Binding the UPF0235 protein SAMN05216233_12036 from Desulfoluna means covering a surface made largely of loops, where charged side chains and exposed backbone lie beside small nonpolar patches. Any polar group that a binder takes away from water needs a new partner. The starting design is a 64-residue minibinder that presents two helices to this site.

Target sequence: MFAVEEKKGDLFFRIFVQPKSSKNMVAGIHGDALKVKITAPPVDGAANAMCIKYFSKFLEVSKSSIEIVSGQTGRNKRVRVVLSDTPGDEVKRRNIVKLLTSYS

Starting binder: HNNAEAERRDLRIKGTLRKIISVLMPRYYKTTDPREHAALDAALDVLEAAEQSVDERIEEYRAQ

In silico complex, binder last:
Amino acid sequence: MFAVEEKKGDLFFRIFVQPKSSKNMVAGIHGDALKVKITAPPVDGAANAMCIKYFSKFLEVSKSSIEIVSGQTGRNKRVRVVLSDTPGDEVKRRNIVKLLTSYS
Amino acid sequence: HNNAEAERRDLRIKGTLRKIISVLMPRYYKTTDPREHAALDAALDVLEAAEQSVDERIEEYRAQ
């Protein structure tokens, strides 16, 4: 089912992307993925860029901390949140895990 | 040896899967025929699952 994985301080989770929506939002769970509606058209890179911007705001981290590490051409994608060992990022890590697991 | 050969093979498979997904995805979003949409939805489910499986194997090779 949907889960947040922690590996070497970074967080990983899966998303299922629905483009051409009326607004950007997390819309529940789709299989083992967080279902995400985005406004971007379903064209090369636009959906991925919008996901990065959305999750940067949603998780309160920089855009450079959000990476799509697999599924770049598909609806099912794996997202990495890059975090460091600092106390500030440890707080962010705990808050992000709590927020994401609230949807399961 | 075996991991390097296996990884090269799986990278080639991944490349093929990504190409097929990229060809089908625009039609999946554009079609107004519900039978075509259902067929493409099912095909994409299988292809995306296959790509996930390949990615997991590549991660395993690289962890060794």

All structures and outcomes here are computed, not measured, and real binding may differ.

## Round 1: Met25→Lys

With Met25→Lys, the binder is predicted to grip the target less well. Met25, on helix 1, rests against target Gly74 and Arg75. Lysine keeps those contacts, pairs with target Asp44 and hydrogen-bonds to the Thr73 backbone. However, its charge sits near target Lys77, and binder Glu48 loses its bond to the target's Asn76 backbone, costs that may outweigh the gains. The starting design remains the template, the best design so far.

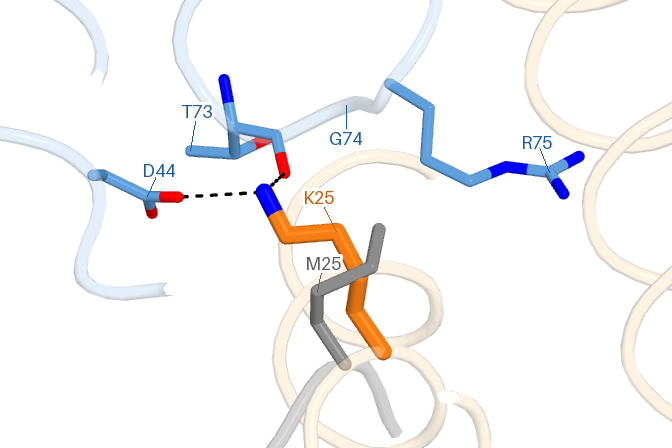
Met25→Lys beside target Asp44, Thr73, Gly74 and Arg75, with the old side chain gray, the new one orange and target residues blue. Throughout, dashed lines are the polar contacts of just the one model drawn; the text goes by what most predictions agree on, which may be fewer bonds.

## Round 2: Arg18→Thr + Asp55→Leu

The Arg18→Thr + Asp55→Leu variant's predicted affinity seems about the same as the template's. Thr18 on helix 1 and Leu55 on helix 2 settle against target Thr73 and Ser70 respectively, which the old residues only graze. Binder Glu59 loses its salt bridge to target Lys7, perhaps offsetting the added packing. Neither substitution is kept.

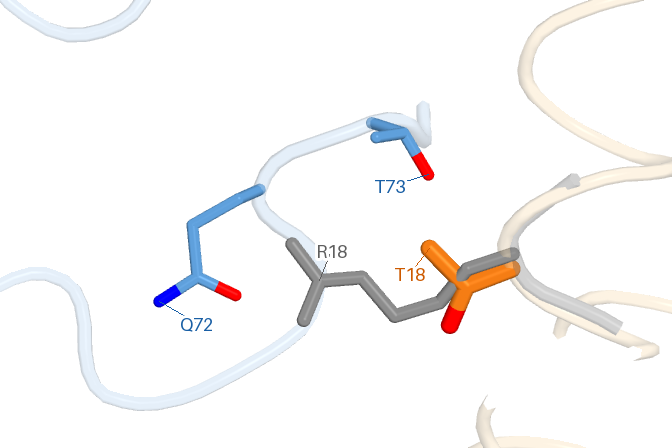
Arg18→Thr beside target Gln72 and Thr73.

## Round 3: Asn3→Phe + Tyr28→His

Once Asn3→Phe + Tyr28→His is introduced, the binder is expected to bind more tightly. Position 3 makes no lasting target contact in either form. Further along helix 1, His28 gives up tyrosine's hydrogen bond and packing with target Arg75. Elsewhere, binder Met25 and Pro26 now meet target Pro42 and Val43, and binder Tyr29 gains a backbone hydrogen bond with target Lys20. The smaller ring may let the helix settle closer, though neither substitution is tested alone. This becomes the template.

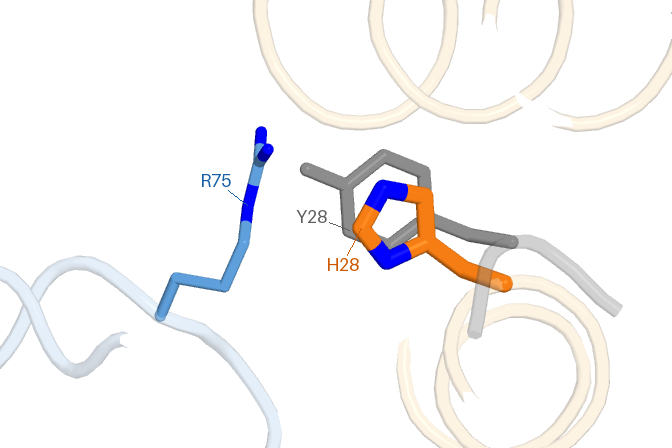
Tyr28→His beside target Arg75.

## Round 4: Glu51→Arg

The modelled interface for Glu51→Arg is far worse than the template's. Glu51, on helix 2, only brushes target Gly71, whereas arginine hydrogen-bonds to the Asn76 backbone. Other bonds form too, but binder Gln52 loses its hydrogen bond to target Arg14, and binder Glu59 its bridge to target Lys7. Reversing a charge near so many basic target residues may be costly. Glu51 stays.

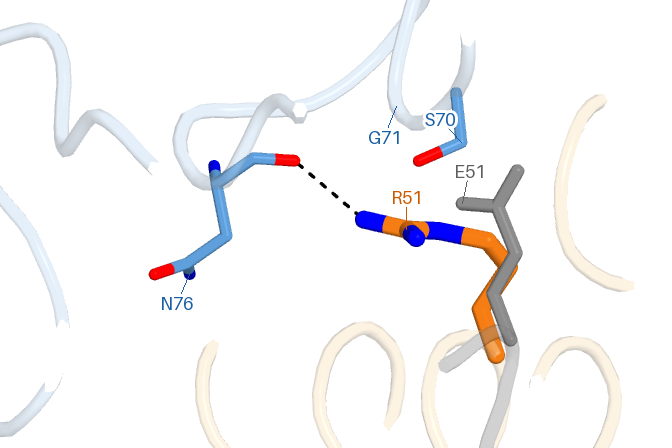
Glu51→Arg with target Ser70, Gly71 and Asn76.

## Round 5: Ser22→Lys + Asp45→Thr

With Ser22→Lys + Asp45→Thr, the predicted grip is far weaker. Lys22 on helix 1 loses serine's contact with target Thr73. On helix 2, neutral Thr45 offers target Arg75 a hydrogen bond in place of a salt bridge, and binder Glu48 lets go of target Gly74 and Asn76. Either substitution could be responsible, and both are dropped.

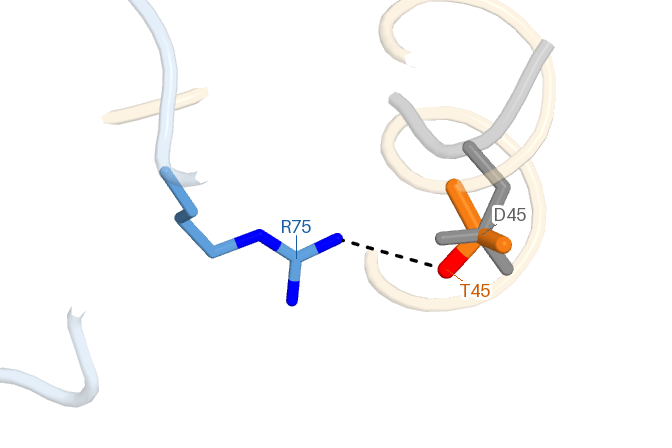
Asp45→Thr next to target Arg75.

## Round 6: Met25→Gln

The computed affinity of the Met25→Gln variant appears far lower than the template's. Methionine lies against target Pro42, Gly74 and Arg75. An amide of similar length may be poorly satisfied there, but the variant cannot be placed reliably on the target, so its contacts offer no explanation. The template is unchanged.

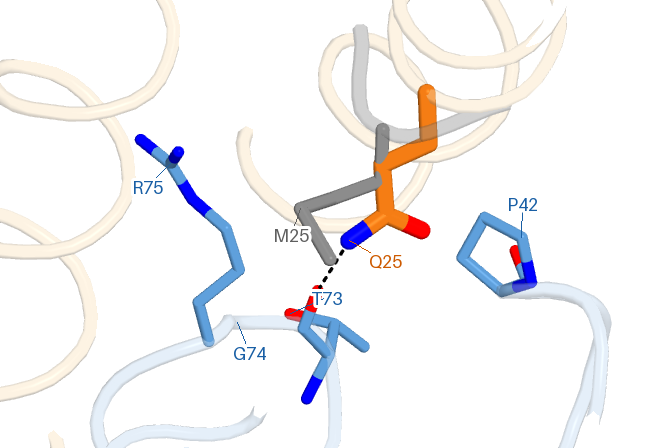
Met25→Gln with target Pro42, Thr73, Gly74 and Arg75.

## Round 7: Met25→Phe + Glu48→Gln

Once Met25→Phe + Glu48→Gln is made, modelled binding is much looser. In the template, Glu48 on helix 2 forms a salt bridge with target Arg75 and hydrogen bonds with the Arg75 and Asn76 backbone. The variant shifts position: its Phe25 lies against the target's own Met25, Phe58 and Tyr103, while Gln48 hardly reaches the target. Added bulk, lost charge or both may displace it, and neither substitution is kept.

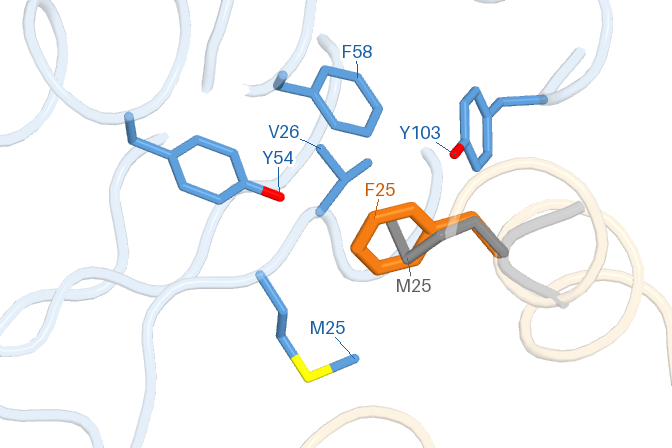
Met25→Phe, with the old binder laid onto the new pose, near target Met25, Phe58 and Tyr103.

## Round 8: Asp41→Asn

The interface for Asp41→Asn is predicted to be far poorer than the template's. Asparagine keeps the shape of this helix 2 residue but removes its charge, reducing the salt bridge with target Arg75 to a hydrogen bond. The helix 1 contacts gained in round 3 also disappear, suggesting that this charge pair helps seat the whole binder. Asp41 stays.

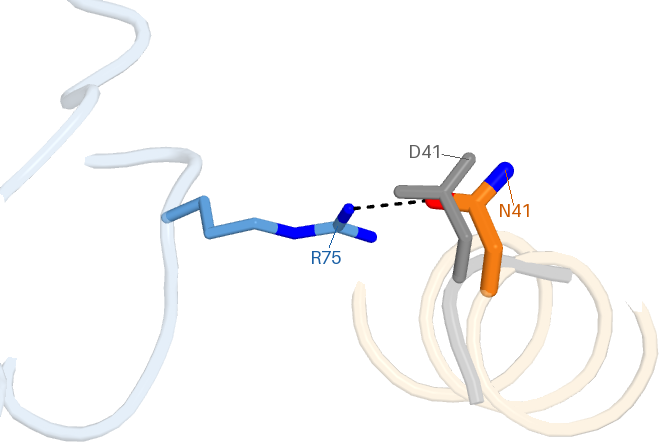
Asp41→Asn beside target Arg75.

## Round 9: Arg18→Met

With Arg18→Met, the binder is expected to grip the target better. Position 18 retains its backbone hydrogen bond with target Thr73, and methionine adds packing against that residue. A flexible nonpolar chain plausibly suits threonine's methyl group, and shedding a positive charge may help near a basic surface. This variant becomes the template.

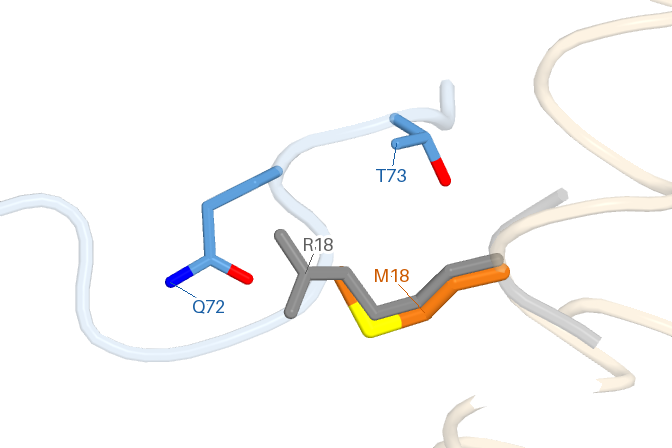
Arg18→Met with target Gln72 and Thr73.

## Round 10: Glu51→Met + Asp55→Asn

Predicted affinity for Glu51→Met + Asp55→Asn falls far below the template's. The two acids only skim target Gly71 and Ser70, and their replacements add no contact. Elsewhere, binder Met18 loses its bond with target Thr73, Gln52 its packing with target Arg14, and Glu59 its bridge to target Lys7. The acids may contribute through longer-range attraction, and both are retained.

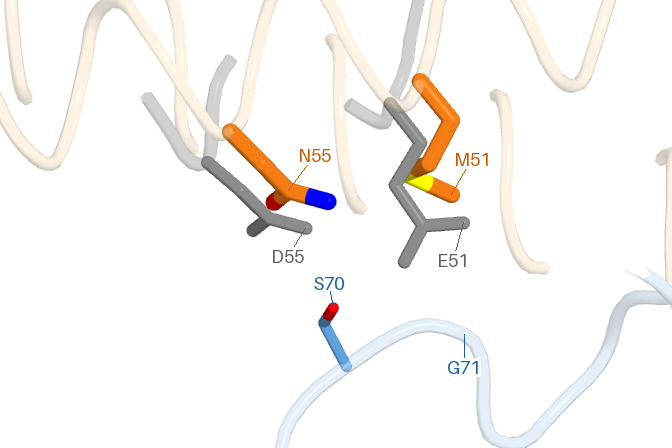
Glu51→Met + Asp55→Asn near target Ser70 and Gly71.

## Round 11: Met18→Phe + Tyr29→Leu

Once Met18→Phe + Tyr29→Leu is in place, the binder is predicted to bind far more loosely. On helix 1, the template's Tyr29 covers target Pro19, Lys20, Pro41 and Pro42. Aromatic rings stack well on prolines, which leucine may not match, and phenylalanine could crowd target Thr73. The variant has no dependable placement to distinguish these ideas and is set aside.

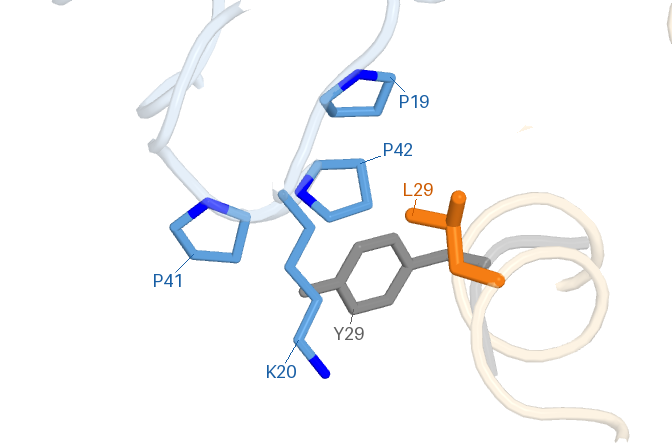
Tyr29→Leu with target Pro19, Lys20, Pro41 and Pro42.

## Round 12: Glu59→Asp

The computed interface for Glu59→Asp is roughly equal to the template's. Glu59, late in helix 2, bridges target Lys7 and Arg78, while the shorter aspartate reaches only Arg78. The Lys7 pairing therefore seems to contribute little. The template keeps Glu59.

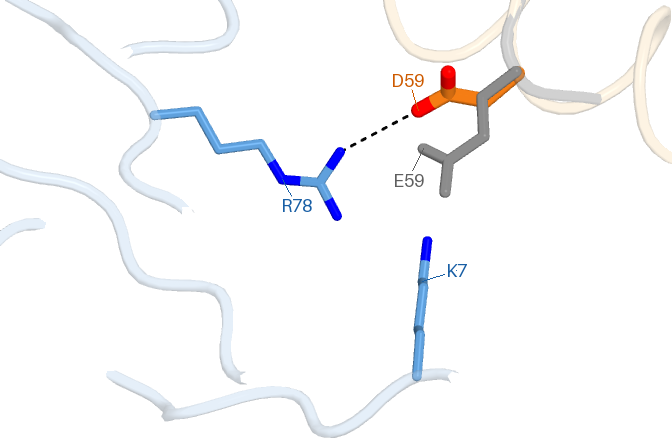
Glu59→Asp with target Lys7 and Arg78.

## Round 13: Met18→Gln + Glu48→Tyr

With Met18→Gln + Glu48→Tyr, the modelled grip is far worse, and no clear binding arrangement emerges. A bulky, neutral tyrosine probably cannot reproduce glutamate's bonds to target Arg75 and Asn76, while glutamine puts a polar group where methionine meets target Thr73. Their effects cannot be separated, and the template stands.

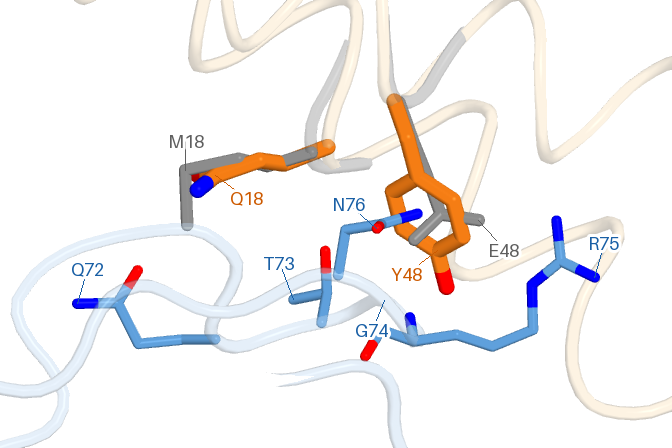
Met18→Gln + Glu48→Tyr laid onto the earlier design's pose, beside target Gln72 through Asn76.

## Round 14: Asp41→Glu + Glu48→Gln

The Asp41→Glu + Glu48→Gln variant's expected affinity is far lower than the template's. Both original acids pair with target Arg75; one is now longer and the other neutral. The binder's position becomes uncertain, suggesting that even conservative changes can upset the reach or charge needed around this arginine. Both are discarded.

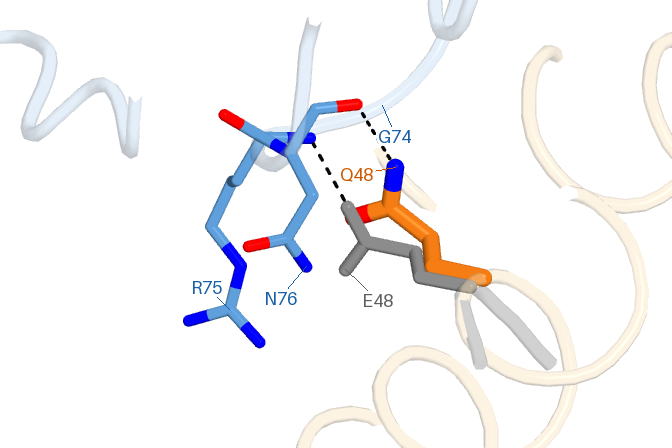
Glu48→Gln with target Gly74, Arg75 and Asn76.

## Round 15: Leu44→His + Glu59→Leu

Once Leu44→His + Glu59→Leu is introduced, predicted binding is far looser, with no trustworthy placement. Leu44 on helix 2 lies against target Arg75, a role that polar histidine may fill poorly. Leucine at 59 cannot form salt bridges with target Lys7 or Arg78. Either loss could matter, and the template is retained.

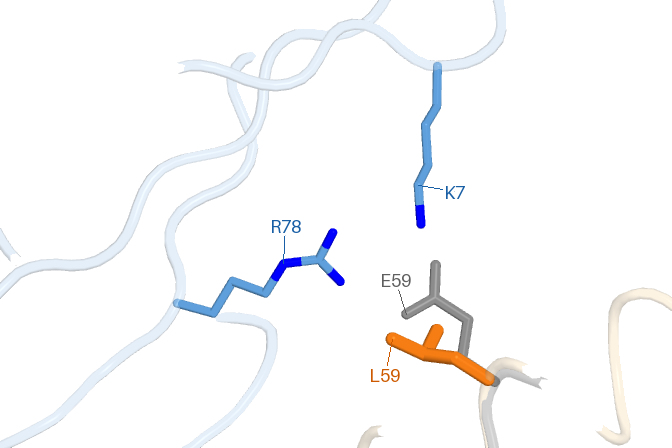
Glu59→Leu laid onto the earlier design's pose, near target Lys7 and Arg78.

## Round 16: Ile21→Met

The modelled interface for Ile21→Met is much worse than the template's. Both side chains contact target Thr73 from helix 1, but with methionine, binder Met18 loses its hydrogen bond and Ser22 its packing with that threonine. Binder Glu48 also leaves target Gly74. The stiffer, branched isoleucine may keep this loop aligned with the helices, and it stays.

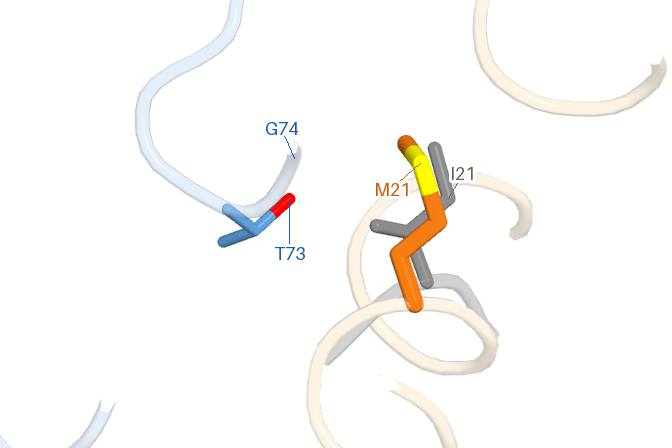
Ile21→Met beside target Thr73 and Gly74.

## Round 17: Gln52→Trp

With Gln52→Trp, the binder is predicted to grip far less well. Gln52, on helix 2, hydrogen-bonds to target Arg14 and Asp32. Tryptophan loses both bonds and leans on target Arg14 and Arg78, while binder Asp55 gains a hydrogen bond to target Ser70. These apparently cannot replace a polar partner for the charged pair. The substitution is dropped.

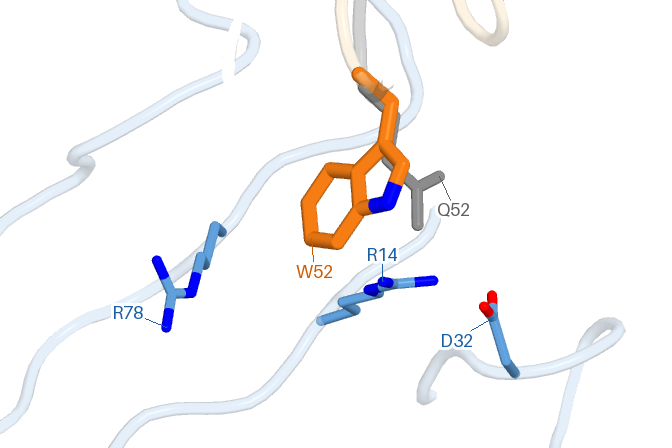
Gln52→Trp with target Arg14, Asp32 and Arg78.

## Round 18: Met25→Asn + Gln52→Arg

The computed affinity of Met25→Asn + Gln52→Arg appears higher than the template's. Asn25 keeps contact with target Pro42 and trades packing against Gly74 and Arg75 for a hydrogen bond to the Thr73 backbone. Arg52 forms a salt bridge with target Asp32, although it lies near the like charge of Arg14. The new bonds may outweigh that repulsion and the loss of binder Met18's packing on target Thr73, but neither substitution can be credited alone. Both enter the template.

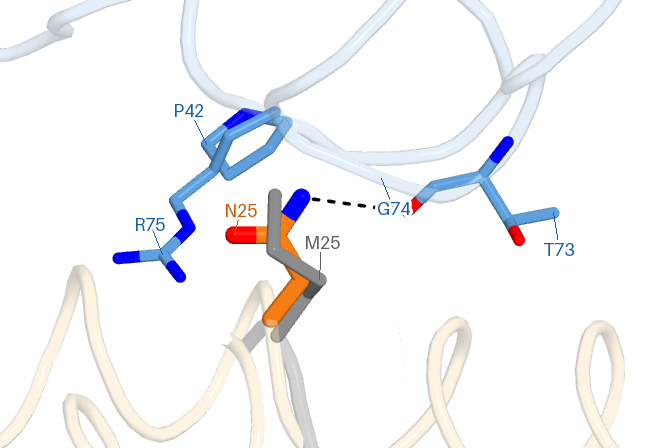
Met25→Asn with target Pro42, Thr73, Gly74 and Arg75.

## Round 19: Glu48→Trp

Once Glu48→Trp is made, the binder is expected to bind much more loosely and cannot be positioned with confidence. A large, uncharged ring replaces the carboxylate that engages target Arg75 and Asn76. This isolates position 48 as sensitive, whether through lost bonds or crowding. Glu48 stays.

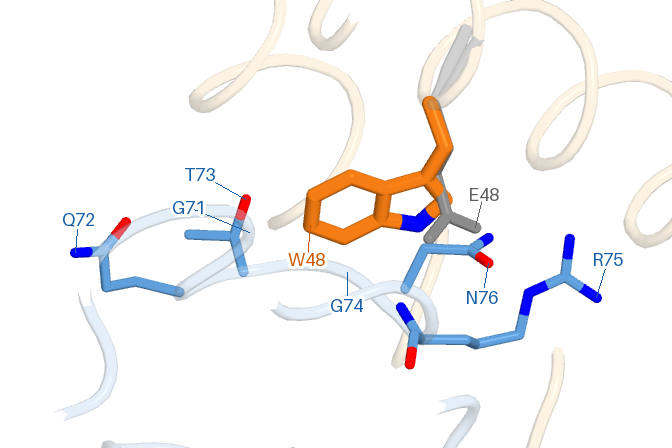
Glu48→Trp laid onto the earlier design's pose, beside target Gly71 through Asn76.

## The resulting design

The best design is the round 18 template, carrying Asn3→Phe + Arg18→Met + Met25→Asn + Tyr28→His + Gln52→Arg. It is predicted to bind far better than the starting design, and its interface is modelled with confidence.

Final binder: HNFAEAERRDLRIKGTLMKIISVLNPRHYKTTDPREHAALDAALDVLEAAERSVDERIEEYRAQ

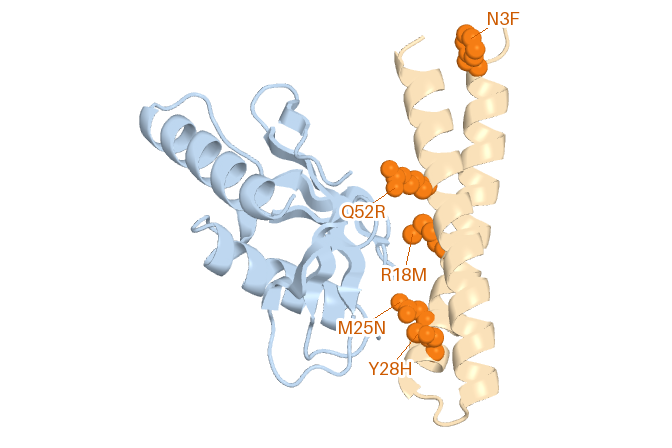
The final complex, with the target pale blue, the binder pale orange and side chains that differ from the start as orange spheres.

## What this target wants

The predictions favor surrounding target Arg75 with the binder's Asp41, Asp45 and Glu48, with nonpolar Leu44 alongside. Glu48 also secures the loop backbone. On helix 1, they favor methionine at 18, branched Ile21 and small Ser22 around target Thr73, and aromatic Tyr29 over the target's prolines. Support for positions 22, 29, 44 and 45 comes only from paired substitutions.

Short, polar Asn25 is favored together with Arg52, which reaches target Asp32. Polarity alone does not seem sufficient at 25, since the longer lysine and glutamine both fare worse than methionine.

The predictions argue against neutralizing the acids around target Arg75, placing large rings at binder positions 48 or 52, and stripping negative charge from the region of binder Glu51, even though it makes little direct contact.